The site on this target, a DUF4258 domain-containing protein, poses a problem of mixed chemistry. Its largely helical surface sets a small hydrophobic patch of valine, proline and isoleucine among acidic and basic side chains. A binder has to cover the patch while compensating the polar groups that lose contact with water.

The target sequence is: MLTETIVDRFNREIRFTRERWDYIVSKRPIMSEYKNQFIDTIKEPELIKTSVYDPEVVLYYKHFKNILGGKYMVTVIKMNTDRFVLTGYISDRIKEGDVIWRKD

The starting binder is a nanobody of 118 residues: EVQLQESGGGLVQAGGSLRLSCAASGSISRFLVLGWYRQAPGKQREVVAVISRGGGTDYVDSVKGRFTISRDNAKNTVYLQMNSLKPEDTAVYYCNVKKYGPSGEEEWGKGTLVTVSS

A model of the two together, with the target as the first chain:
Amino acid sequence: MLTETIVDRFNREIRFTRERWDYIVSKRPIMSEYKNQFIDTIKEPELIKTSVYDPEVVLYYKHFKNILGGKYMVTVIKMNTDRFVLTGYISDRIKEGDVIWRKD
Amino acid sequence: EVQLQESGGGLVQAGGSLRLSCAASGSISRFLVLGWYRQAPGKQREVVAVISRGGGTDYVDSVKGRFTISRDNAKNTVYLQMNSLKPEDTAVYYCNVKKYGPSGEEEWGKGTLVTVSS
């Protein structure tokens, strides 16, 4: 299987494979409708926060009016030496954690 | 190629129930996502409920608690149980199946009309 890499707004390469996407969709089938928004959230996030449980995990947030009437896309990324997508989901809320970056 | 045929639509009073069925011409067990969508007159088609091969489900907020998606792999059929129907649920309901892949490999049914009277 080919490995895909998405470059975020900070020029960091983030590994995101077909197998990882299929896994996300198998757990949260609604994600199959919003792959473009998922990728866009990595490329152009509005807010990046740390996980309260793992300082190497970050959450990229972006709000979309066209996701179920207006919800956040959340992309969860492991930021160790091998940056990769862990998971993703749609949410009404922003979790607690330290703000790393915010778009003005 | 799989063909999909919806049934179970009709006219029902508000507060009533309907069960939609989507019969597939072949095995549904291999599809990544099975779903129900609807299109009201003058509106874009919208997702209603989806179920993955692994059993995960998702619903649009307006139907949560009222609609239930399910499937029977032995019968190659996906269902939508619709309870507590409202006039705003009036639409043509379509069945959809998705395979994985970047090309968006999917098949659509022909649709079944649901009309909910006040």

Numbering is sequential along each chain and follows no antibody scheme. Target residues are labelled as such, and all others belong to the binder. All structures and binding outcomes here are computed, not measured.

In the starting model, L32 and V33 of CDR1 rest against target V25 and P29, respectively. In CDR2, V50 and D58 cover target P29 and I30, while S52 and D58 hydrogen-bond to the target backbone. Framework residues also take part: V47 touches target I30, Y37 hydrogen-bonds to target E33, and D61 pairs with target K71. From CDR3, K98 forms a salt bridge with target E33.

The first variant carries Y100P and P102R in CDR3. Y100 lies against target D22, while P102 has no lasting contact. The predicted result is a gain in binding over the starting design. P100 only grazes target D22 and R102 finds no steady partner, but the backbone of G101 now hydrogen-bonds to target D22, and V47 reaches target E33. Proline may shape the loop to present its backbone, although the two substitutions are not separated. Both are carried forward.

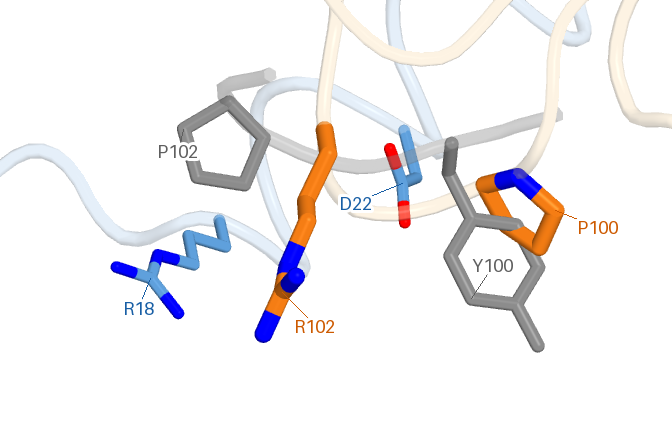
Y100P and P102R near target R18 and D22, with old side chains in gray, new ones in orange and target residues in blue. Only one of the repeated predictions is pictured each time, with dashes for its possible hydrogen bonds; some don't hold up in repeat predictions, and the text doesn't count them.

Next come K98R and G101T. K98 touches target S32 and pairs with target E33, and G101 supplies the backbone hydrogen bond to target D22. With these substitutions in place, the binder is predicted to underperform the best design so far. R98 keeps the salt bridge but loses target S32, while T101 gives up the backbone bond and merely brushes target R18 and K35. Either loss could be responsible, and neither substitution is kept.

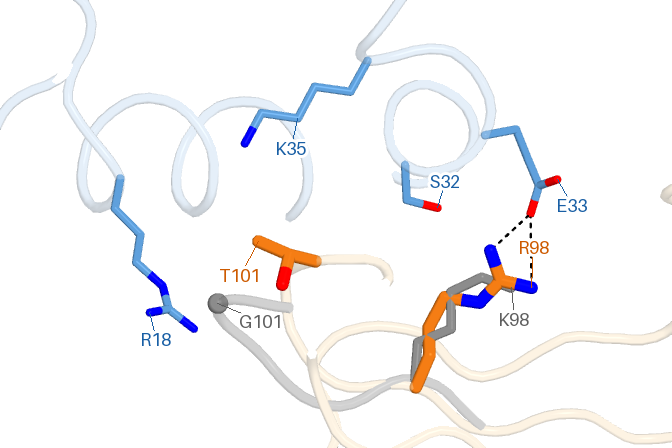
K98R and G101T near target R18, S32, E33 and K35, with the old binder laid onto the new pose.

D58I and P100T alter CDR2 and CDR3. D58 covers target P29 and I30 and hydrogen-bonds to the latter's backbone, whereas P100 hardly meets target D22. In predicted binding, this variant ranks far below the best design so far. No reliable bound arrangement emerges, so new contacts cannot be assigned. An isoleucine side chain cannot hydrogen-bond, which is one possible cause, but threonine may also change the CDR3 loop.

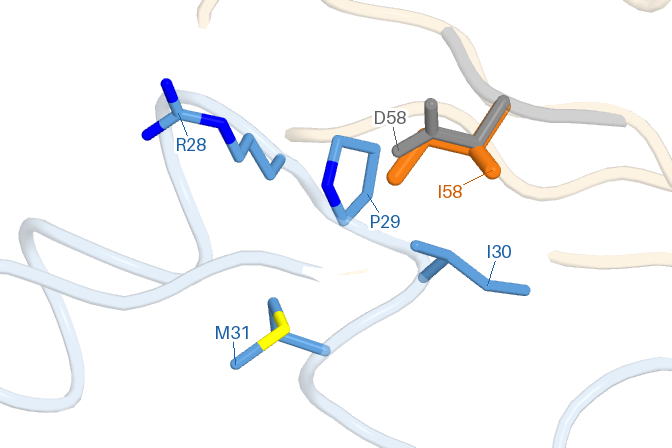
D58I laid onto the earlier design's pose, near target R28, P29, I30 and M31.

V50S and S52Y both fall in CDR2. V50 sits on target P29 and I30, and S52 touches target P29 and bonds to the backbone of target S26. The variant is expected to associate far less readily than the best design so far. Its position on the target is uncertain. Serine may cover the hydrophobic patch poorly, and tyrosine may be too large for the space at position 52.

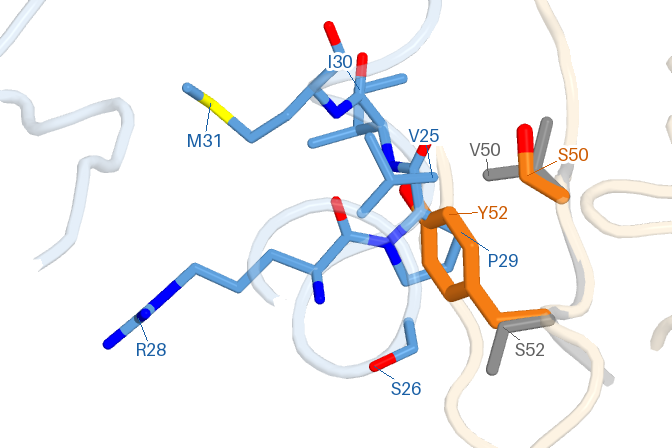
V50S and S52Y laid onto the earlier design's pose, near target V25, S26, P29 and I30.

In CDR1, L32V shortens a side chain that now touches target D22 and V25, and V33R replaces the valine on target P29. The computed result is a large loss of binding relative to the best design so far. There is no dependable pose to inspect. Plausibly, valine reaches less far than leucine, or a long, charged arginine fits badly against the proline ring.

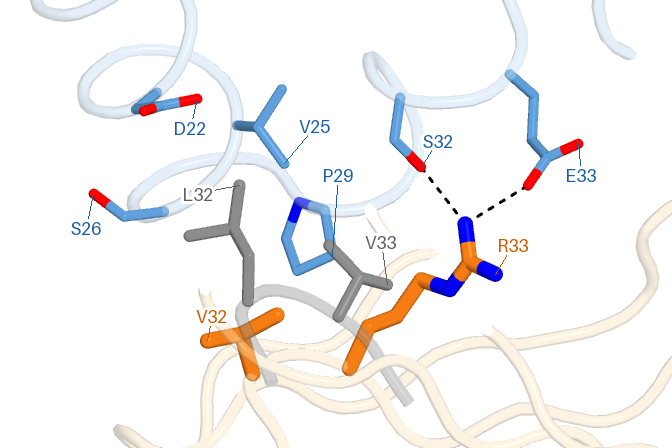
L32V and V33R near target D22, V25, S26 and P29.

S103K changes a CDR3 serine that only skims target K35. With it in place, the binder appears to roughly match the best design so far in predicted binding. K103 makes no persistent contact, which suggests that this position contributes little to the interface. Serine stays.

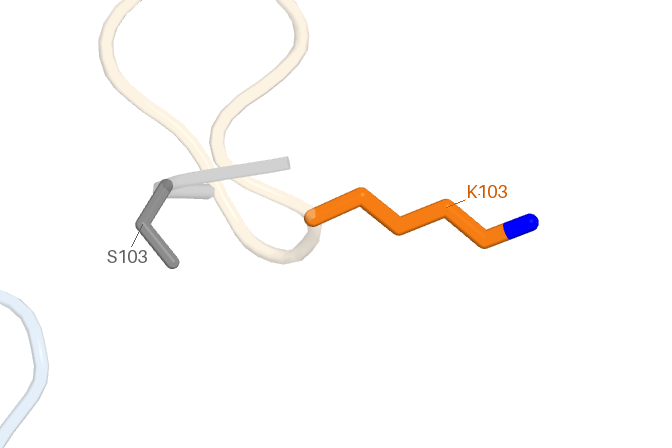
S103K with the old binder laid onto the new pose and no target residue close enough to be drawn.

V33D and P100R replace the valine on target P29 and the proline that grazes target D22. This variant ranks far below the best design so far in modelled binding. It cannot be placed on the target with confidence. Burying a carboxylate against proline would be costly, but this pair alone cannot tell us which substitution matters.

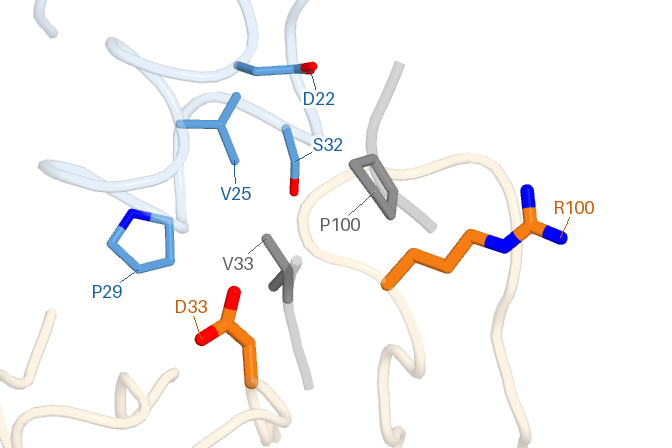
V33D and P100R near target D22, V25, P29 and S32.

Now consider P100R alone, again replacing the proline at the edge of target D22. The variant is predicted to associate more readily than the best design so far. R100 forms a salt bridge with target D22 and lies against target R18 despite their like charges. The G101 backbone adds a hydrogen bond to target W21, and L32 reaches target S26. These gains apparently outweigh any repulsion, and P100R is carried forward. The comparison also points to V33D as the cause of the preceding loss.

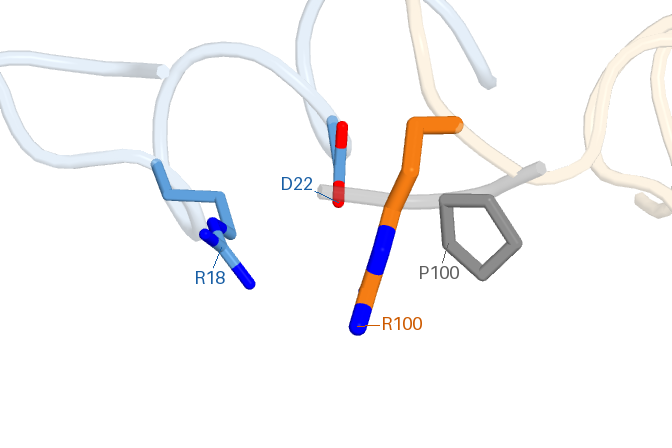
P100R near target R18 and D22.

G101T and R102T change the adjoining stretch of CDR3. G101 bonds through its backbone to target W21 and D22, and R102 now lies against the like-charged target K35. The result is a predicted loss of binding relative to the best design so far. T101 touches target W21 and hydrogen-bonds to target D22, while T102 has no steady partner. Elsewhere, L32 loses target D22 and S26, and framework V60 loses target L68. A side chain at position 101 may shift how the binder sits.

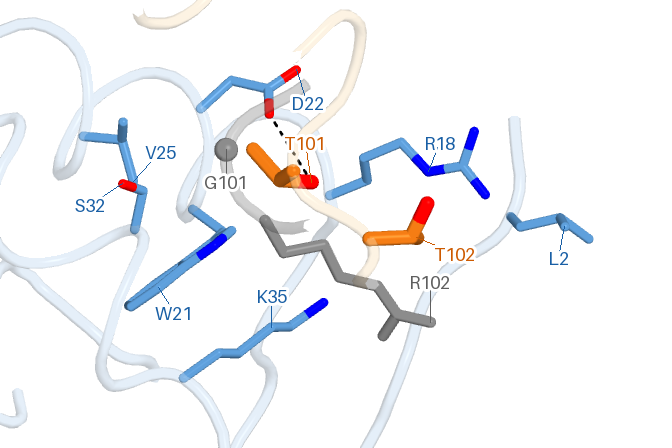
G101T and R102T near target W21, D22, V25 and K35.

D58N and G101L replace the aspartate bonded to the backbone of target I30 and the glycine bonded to target W21 and D22. With both in place, the binder is predicted to underperform the best design so far by a wide margin. N58 preserves the aspartate's contacts. L101 presses against target W21, D22 and V25, but its backbone bonds disappear, and L32 again loses target D22 and S26. Added packing seems a poor exchange for those bonds, though the missing charge at position 58 may matter too.

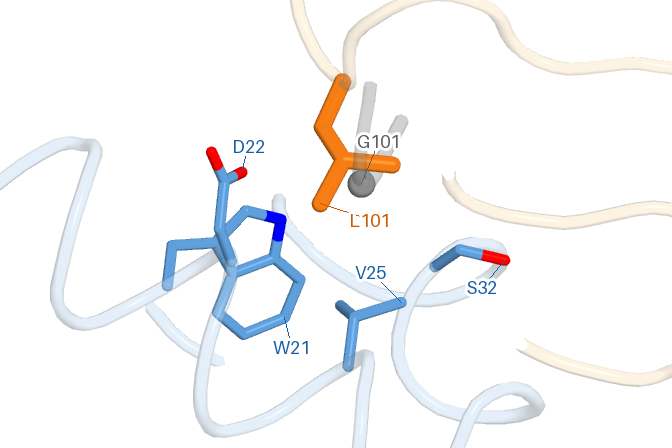
G101L near target W21, D22, V25 and S32.

G56N and R102N change a CDR2 glycine that lightly touches target S26, K27 and P29, and the arginine beside target K35. The variant ranks above the best design so far in predicted binding. N56 hydrogen-bonds to the backbone of target S26 and rests on target K27, while N102 makes only glancing contacts. R100 loses its salt bridge, so the gain probably reflects the new CDR2 contacts, relief of repulsion at target K35, or both. Both substitutions are carried forward.

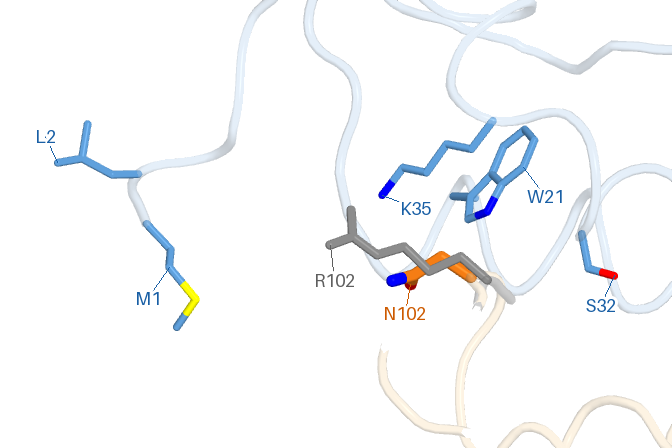
R102N near target W21, S32 and K35.

D58Q and G101K revisit the aspartate on target P29 and I30 and the glycine on target W21 and D22. This variant is expected to associate far less readily than the best design so far. Q58 retains the old contacts and adds target R28. K101 has no stable contact, and L32 loses target D22 and S26. Disruption around position 101 is a plausible cause, but position 58 has also lost its charge.

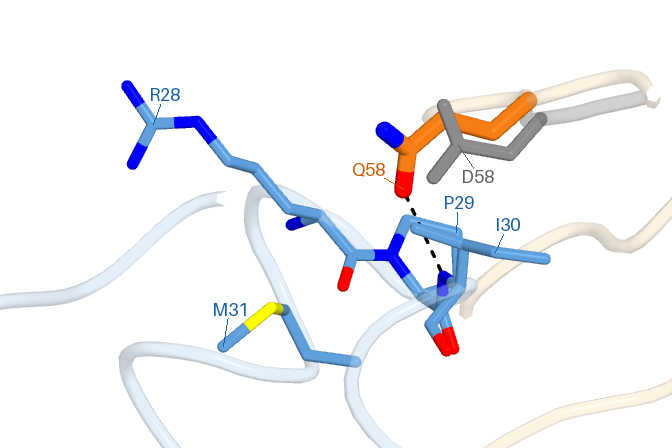
D58Q near target R28, P29, I30 and M31.

G101L is now paired with N102P. Beside the glycine and its backbone bonds, N102 just brushes target W21, S32 and K35. The computed result is weaker binding than that of the best design so far. L101 contacts target W21, V25 and S32, and P102 meets target K35, yet the backbone bonds vanish and L32 loses the same contacts as before. This recurring pattern suggests that the loop needs the small size or conformational freedom of glycine.

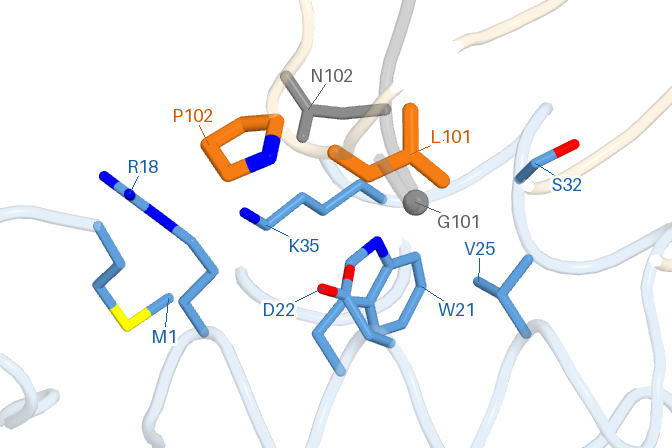
G101L and N102P near target W21, D22, V25, S32 and K35.

S52R alone replaces the serine that fits against target S26 and P29 and bonds to the target backbone. With it in place, the binder is predicted to fall far short of the best design so far. No trustworthy pose is found. Together with the earlier variant containing S52Y, this suggests a tight space suited to a small hydrogen-bonding side chain.

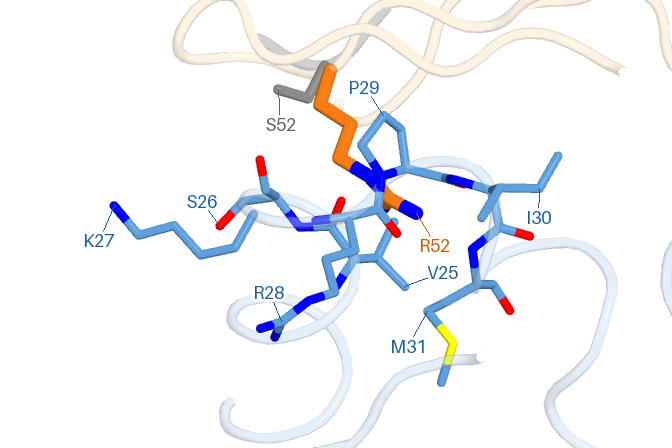
S52R laid onto the earlier design's pose, near target S26, K27, R28 and P29.

V50F and K98R enlarge the valine on target P29 and I30 and the lysine on target S32 and E33. The variant ranks below the best design so far in modelled binding. F50 keeps the valine's contacts and adds target E33, R98 keeps the salt bridge and hydrogen-bonds to target S32, and D58 reaches target R28. These contacts do not explain the loss, and neither substitution is kept.

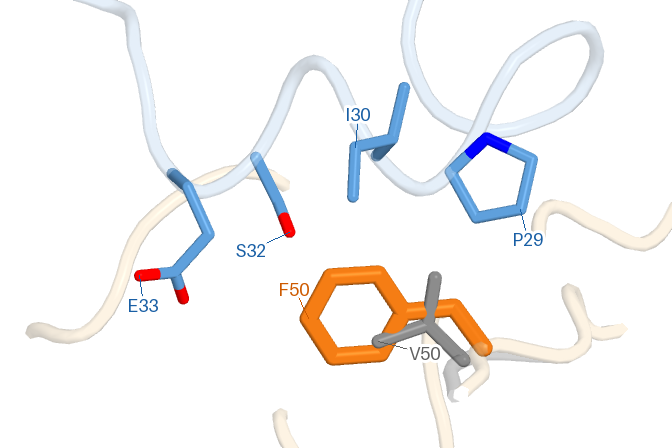
V50F near target P29, I30, S32 and E33.

N56D and N102D turn two amides into carboxylates. N56 bonds to the backbone of target S26 and touches target K27, while N102 lies loosely by target W21, S32 and K35. The variant is predicted to associate more readily than the best design so far. D56 loses the hydrogen bond but stays against target K27, D102 forms a salt bridge with target K35, and R100 regains its bridge to target D22. Placing acids beside lysines is the likely benefit, although their separate contributions are unknown. Both are kept.

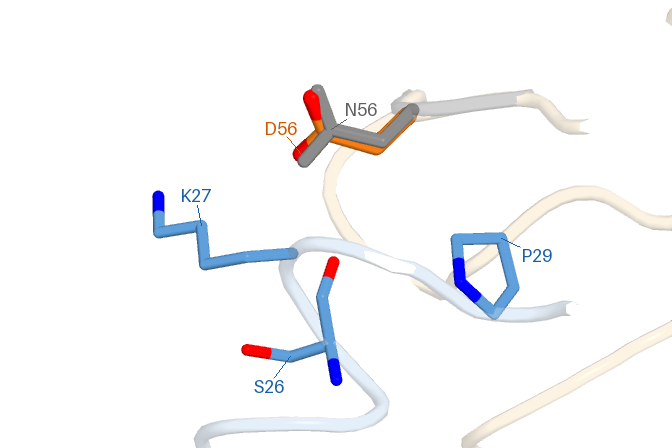
N56D near target S26, K27 and P29.

This is the best design overall, differing from the start by G56D, Y100R and P102D. It is predicted to bind far better than the starting nanobody, and its interface is modelled with confidence.

Its sequence is: EVQLQESGGGLVQAGGSLRLSCAASGSISRFLVLGWYRQAPGKQREVVAVISRGGDTDYVDSVKGRFTISRDNAKNTVYLQMNSLKPEDTAVYYCNVKKRGDSGEEEWGKGTLVTVSS

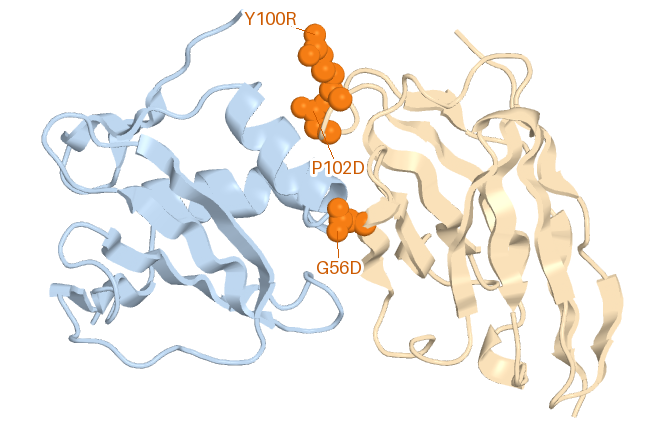
The whole final complex, with the target in pale blue, the binder in pale orange and the side chains that differ from the start as orange spheres.

For this target, the predictions favor a compact center surrounded by complementary charges. L32, V33, V47 and V50 supply aliphatic cover for target V25, P29 and I30. A small S52 and an acidic D58 hydrogen-bond to the target backbone, and G101 offers its own backbone to target W21 and D22. Around them, K98 and Y37 engage target E33, R100 pairs with target D22, and the acids D56, D61 and D102 face target K27, K71 and K35, respectively.

The predictions argue most directly against bulk at position 52 and an acid at position 33. Every variant that replaces V50, D58, K98 or G101 also fares worse, although each of those changes comes with a second substitution. Extra packing alone is therefore a poor guide here, and the favored approach is to preserve the close fit and backbone hydrogen bonds while matching the charges at the rim.